Engineer: The target is a chalcone isomerase domain-containing protein from Vibrio: MSWFVFDIYDSKLVTPNGEFEVNADVTPHPLALEIRYLRDISREDLLSATEEQWQKMGITAKKPWRDSLELIFPNIKKGDKLTYITDGEKGRLLFIRHDSDKAEVAGDVADQELNDAFLAIWLSPKTQYPSLRAKLIGWNQ

The starting nanobody is: QVQLVESGGGLVQPGRSLRLSCAASGYTDGILLMAWYRQAPGKQRELVASIFDDWIPDYADSVKGRFTISRDNGKNTVYLQMNSLKPEDTAVYYCNVDSTDYWGQGTQVTVSS

Structure prediction before any mutation:
């Protein structure tokens, strides 16, 4: 499982002081999650992968969540970056094309439940990728 | 290759203002987080303010309401507007990007009568 994730993208977590506070909240402070994709991935596949992860984690997706992400998710080319920035309540997705140094705002996530559910894929203790989570939060080198 | 250049420090009286700048160069990827730290003599370096992109500022309690962080992403430059300066704000101020261990020379701020 975690080997498959390494084949699809590289990821980096940035926090204000370089540390992640472990508690019951997946967003205990502001943070940014940067994902650099190693393969082409369609908007449809990003949506499907997100919903699949929620299902595996026992997160019941709300109907408006898919509609919100469908407006936000781009089609990905190899080398593209998605960066999700949150203050713990709301989020913003930035998109950086592999052949550009300019970030575009792909969209905002105003719903705190969606913000938490999206980041839970990487940051929840119930993640399907516990080795990736450990690297992101600084428990491994 | 990678450089952080802080400027705008000086000697000022209590209650006055200063504006710090830090230009970041040599970065090939976008910078997610820009931050200001400070270090007073005999103390550990402490986070003063940070900002993700140009959207989410965050501040230490000791400077809330007096300091404002901002950045110009087109220039990879972060600013710190410091109002109502107190003697306790005396320190060398450093900028930082993406919470790395790389540090520039800093800029001295001295608040004294």
């Amino acid at each position: 499982m975690s080997w498959f994730v390494f084949d699809i993208y590289d990821s980096k977590l940035v926090t204000p002081n370089g540390e992640f506070e472990v508690n019951a909240d997946v967003t205990p402070h502001p943070l940014a999650l940067e994902i650099r994709y190693l393969r082409d991935i369609s908007r449809e596949d990003l949506l499907s992968a997100t919903e699949e992860q929620w299902q595996k984690m026992g997160i019941t997706a709300k109907k408006p969540w898919r509609d919100s992400l469908e407006l936000i998710f781009p089609n990905i080319k190899k080398g593209d970056k998605l960066t999700y920035i949150t203050d713990g309540e709301k989020g913003r997705l930035l998109f950086i094309r592999h052949d550009s140094d300019k970030a575009e705002v792909a969209g905002d996530v105003a719903d705190q439940e969606l913000n938490d559910a999206f980041l839970a894929i990487w940051l929840s203790p119930k993640t399907q990728y516990p080795s990736l989570r450990a690297k992101l939060i600084g428990w491994n080198q | 290759q990678v450089q952080l250049v802080e400027s705008g420090g000086g000697l000022v009286q209590p209650g006055r203002s200063l504006r710090l700048s830090c230009a970041a160069s040599g970065y090939t990827d976008g910078i997610l987080l820009m931050a200001w730290y400070r270090q007073a003599p005999g103390k550990q370096r402490e986070l003063v303010a940070s900002i993700f992109d140009d959207w989410i500022p965050d501040y230490a309690d000791s400077v809330k309401g007096r300091f404002t962080i901002s950045r110009d992403n087109g220039k990879n430059t972060v600013y710190l507007q410091m109002n109502s300066l107190k003697p306790e704000d005396t320190a060398v101020y450093y900028c930082n990007v993406d919470s790395t261990d790389y540090w520039g020379q800093g800029t001295q701020v001295t608040v004294s009568s």

Analyst: Every structure and outcome here is a computed prediction, not a measurement.

Engineer: Numbering each chain sequentially, what does I56L in the binder's CDR2 do?

Analyst: It is expected to make little difference, so the start remains the baseline. Leucine keeps isoleucine's contacts with target I85, T86 and D87 but loses P30. Elsewhere, binder D29 loses its salt bridge to target K81, apparently at little cost.

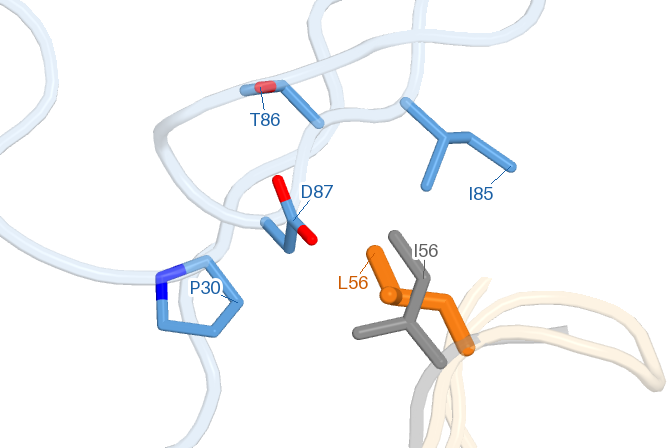
I56L beside target P30, I85, T86 and D87, with the old side chain gray, the new one orange and target residues blue. The close-ups each come from a single predicted structure, whose polar contacts are dashed; the text follows the consensus of the predictions, so the two can differ.

Engineer: What about G30R in CDR1 with D98N in CDR3?

Analyst: No real shift is expected, and neither is kept. The glycine had no steady contact, and arginine only grazes target L94, D101 and A103. Neutral N98 gives up the salt bridge to target K12 and merely brushes V14, while binder D29 again loses K81. Those bridges may be dispensable, or the changes may offset each other.

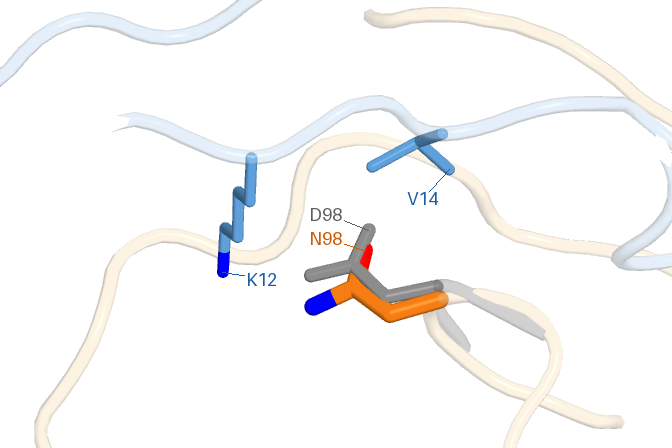
D98N with target K12 and V14.

Engineer: And D29S in CDR1 with F52W in CDR2?

Analyst: That mutant is expected to hurt badly. D29 paired with target K81, and F52 lay against a largely nonpolar patch formed by target V14, T15, P16, P30, L31, A32 and I85. Now the binder finds no reliable placement. Tryptophan may be too bulky, though the pair doesn't isolate that.

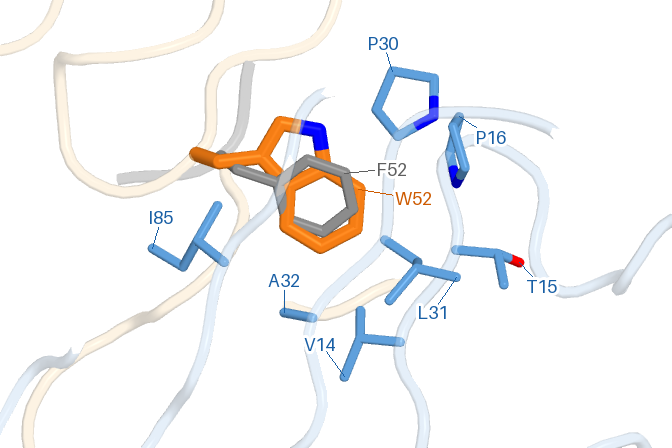
F52W with target V14, T15, P16, P30, L31, A32 and I85.

Engineer: How does L32I in CDR1 fare?

Analyst: It is expected to help and becomes the baseline. Both side chains touch target V14, E34 and T83, so the contacts don't explain the gain. Isoleucine branches closer to the backbone and may fit these strands more snugly.

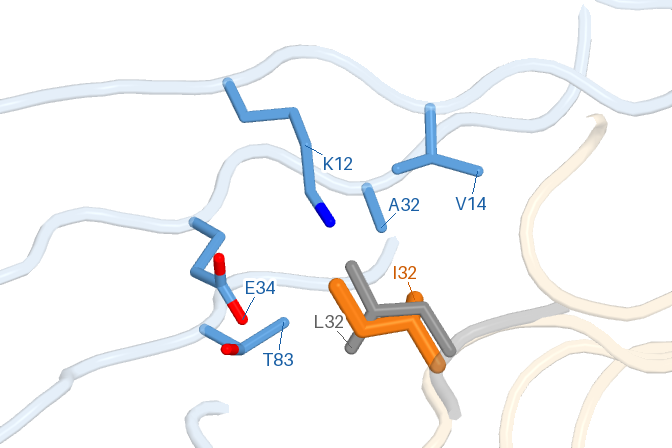
L32I with target K12, V14, A32, E34 and T83.

Engineer: What happens with F52A alone?

Analyst: Expect it to hurt severely. With a methyl group replacing the ring that covered the patch around target V14, P30 and I85, no dependable pose emerges. That suggests F52 anchors the interface.

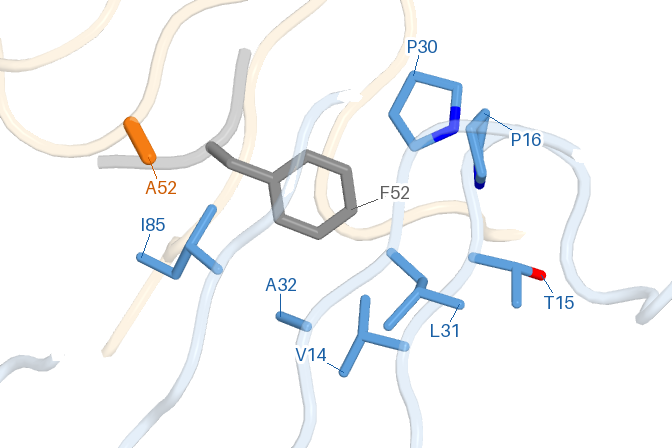
F52A with target V14, T15, P16, P30, L31, A32 and I85.

Engineer: Suppose L33V in CDR1 comes with F52D.

Analyst: Together they are expected to hurt greatly, and the binding pose is again uncertain. Valine shortens a leucine that rested on target V14 and P16, while aspartate puts a charge where the ring met nonpolar surface. Losing the ring could be enough, so valine's effect is unknown.

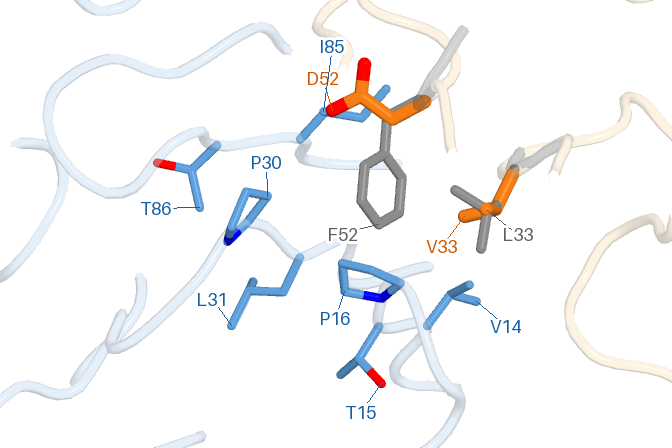
F52D and L33V, laid onto the earlier design's pose, with target V14, T15, P16, P30, L31, I85 and T86.

Engineer: What does D58T in CDR2 bring?

Analyst: This change is expected to help, so it joins I32 in the baseline. Aspartate only skimmed target P16, whereas threonine settles against both P16 and P30. An uncharged side chain with a methyl group plausibly suits those proline rings better.

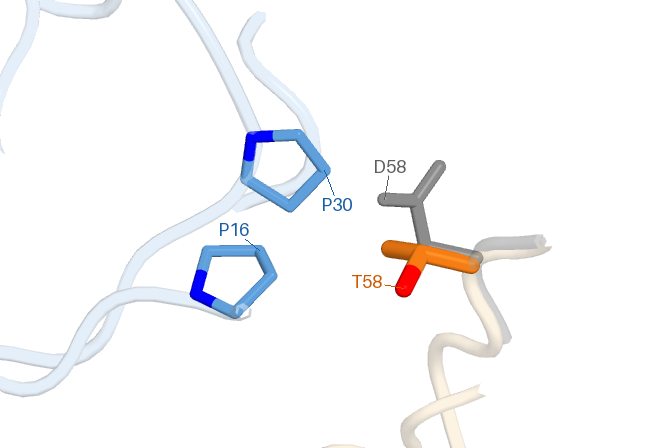
D58T with target P16 and P30.

Engineer: How about F52S with S99K in CDR3?

Analyst: They are expected to hurt a great deal. Previously F52 covered its patch and S99 hydrogen-bonded to the backbone of target T15 and G18. Now the binder sits differently: S52 touches and hydrogen-bonds to target Y9, while K99 meets L38 and makes a backbone hydrogen bond with R39. The move fits the loss of an anchor, although lysine may contribute.

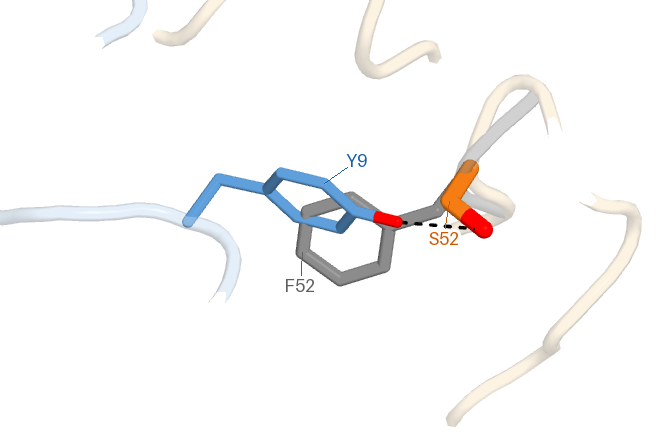
F52S near target Y9, with the old binder laid onto the new pose.

Engineer: And D53E with I56T, both in CDR2?

Analyst: The pair is expected to hurt. Glutamate touches target L94 just as aspartate did, but threonine keeps only D87, losing P30, I85 and T86. Binder W55 also loses target K90, and binder T58 loses P30. A smaller, more polar residue at 56 may cover this surface poorly, but glutamate could share the blame.

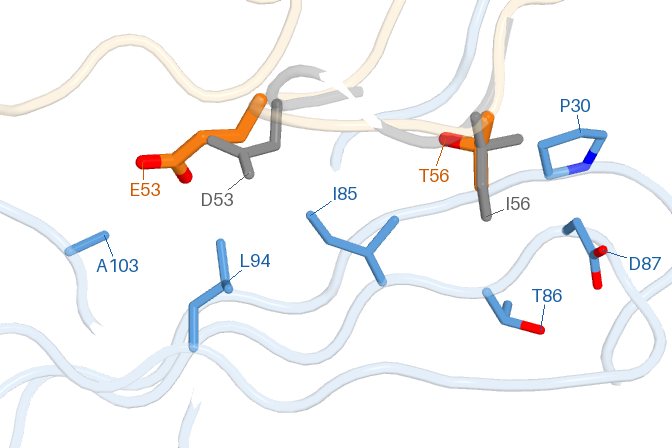
I56T and D53E with target P30, I85, T86, D87, L94 and A103.

Engineer: Returning to CDR1, what about I32E?

Analyst: It is expected to hurt sharply. Glutamate still touches target V14, E34 and T83, and even adds a salt bridge to K81 and a hydrogen bond to T83. But it brings a negative charge close to target E34. Repulsion and the cost of shedding water probably outweigh the new bonds.

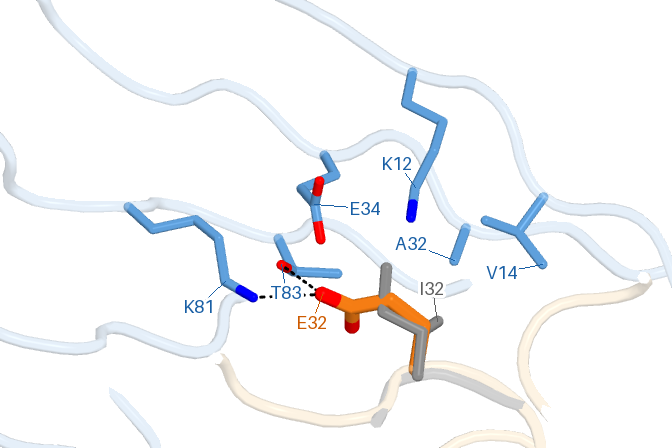
I32E with target K12, V14, A32, E34, K81 and T83.

Engineer: What comes of S50F in CDR2 with D98Q?

Analyst: This mutant is expected to hurt heavily. Serine hardly reached target P16, while phenylalanine presses on P16 and P30. However, binder L47, I56 and T58 lose target N17, P30 and P16, respectively. Glutamine drops the bridge to target K12, only grazing it, V14 and E34. The earlier mutant with D98N lost that bridge without evident harm, so crowding by the ring is plausible but unproven.

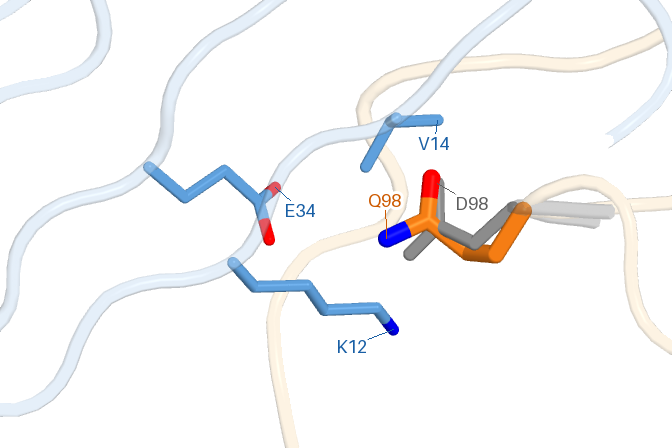
D98Q with target K12, V14 and E34.

Engineer: What if I56L is paired with S99N?

Analyst: The combination is expected to help, and both enter the baseline. Serine bonded to the backbone of target T15 and G18; asparagine keeps the T15 bond and rests against V14 and G18. Leucine retains only target D87, while binder I32 loses V14 and binder W55 loses K90 and G91. I56L alone was neutral, which points toward asparagine, though that was on an earlier baseline.

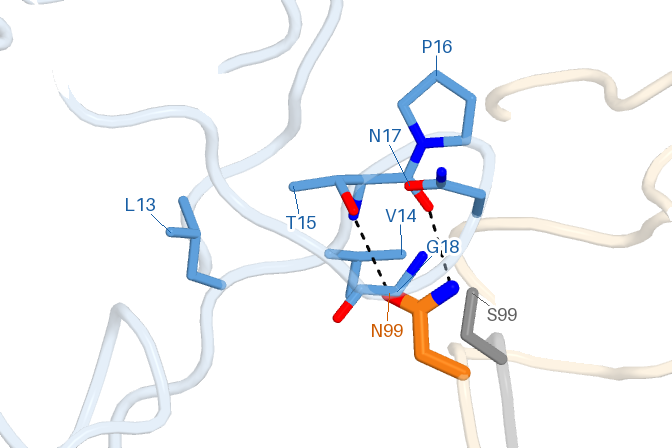
S99N with target L13, V14, T15, P16, N17 and G18.

Engineer: From there, what does N99D do?

Analyst: That is expected to hurt. Aspartate keeps the T15 backbone bond and G18 contact on the target and adds a backbone bond to G18, but leaves V14. Its shape resembles asparagine's, so the charge may be what this loop tolerates poorly.

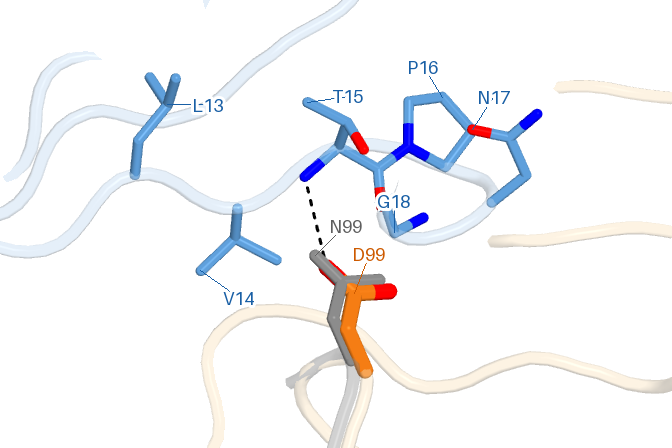
N99D with target L13, V14, T15, P16, N17 and G18.

Engineer: And the longer N99E?

Analyst: Here the change is expected to hurt a lot. Glutamate keeps asparagine's contacts and adds hydrogen bonds to target T15 and the G18 backbone, though binder S50 loses target P16. The contacts alone don't explain such a drop. As with aspartate, partly burying a charge without a positive partner may be costly.

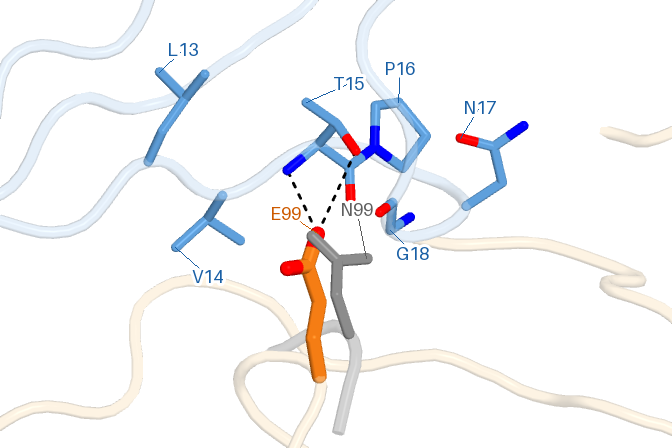
N99E with target L13, V14, T15, P16, N17 and G18.

Engineer: What about L33G together with N99D?

Analyst: Expect them to hurt markedly. Glycine loses leucine's hold on target V14 and P16, and D99 keeps T15 and G18 but leaves V14. Binder I32 and L56 regain target V14 and I85, and binder T58 trades P30 for P16, without rescuing the mutant. N99D alone cost less, suggesting that L33 matters.

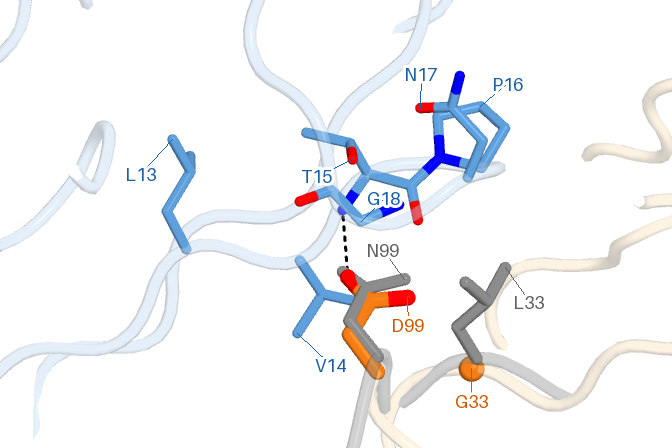
N99D and L33G with target L13, V14, T15, P16, N17 and G18.

Engineer: Which design comes out best?

Analyst: The one carrying L32I, I56L, D58T and S99N, which is predicted to bind far better than the start, with a confidently modelled interface: QVQLVESGGGLVQPGRSLRLSCAASGYTDGIILMAWYRQAPGKQRELVASIFDDWLPTYADSVKGRFTISRDNGKNTVYLQMNSLKPEDTAVYYCNVDNTDYWGQGTQVTVSS

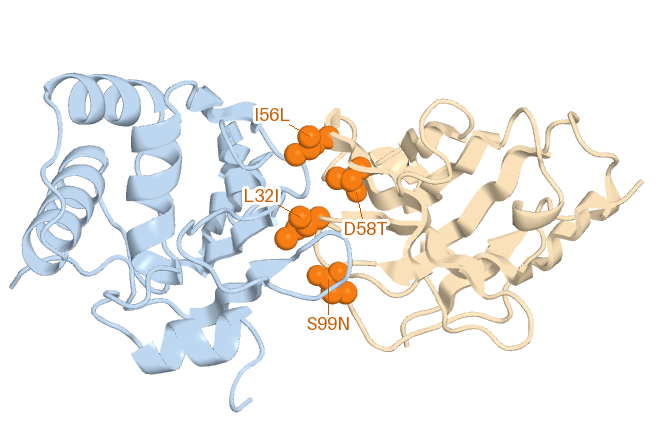
The final complex, with the target pale blue, the binder pale orange and side chains differing from the start as orange spheres.

Engineer: So what does this target want from a binder?

Analyst: The predictions favor nonpolar cover around target V14, P16, P30 and I85. Binder F52 is central, since every mutant replacing it fares far worse. Around it, they favor isoleucine at binder 32, leucine at 33, threonine at 58 and leucine or isoleucine at 56. At 99 they favor neutral asparagine, bonded to the target's T15 backbone.

Binder W55 lies against target I85 and R92, and binder L47 against P16 and N17, but neither is varied. Binder D98 pairs with target K12 and binder D29 now with R36, though neither bridge is shown to be essential.

The predictions argue against acidic residues at binder 32 and 99, stripping the side chain from 33 and, less certainly, bulk at 50. Extra hydrogen bonds here don't appear to repay a poorly placed charge.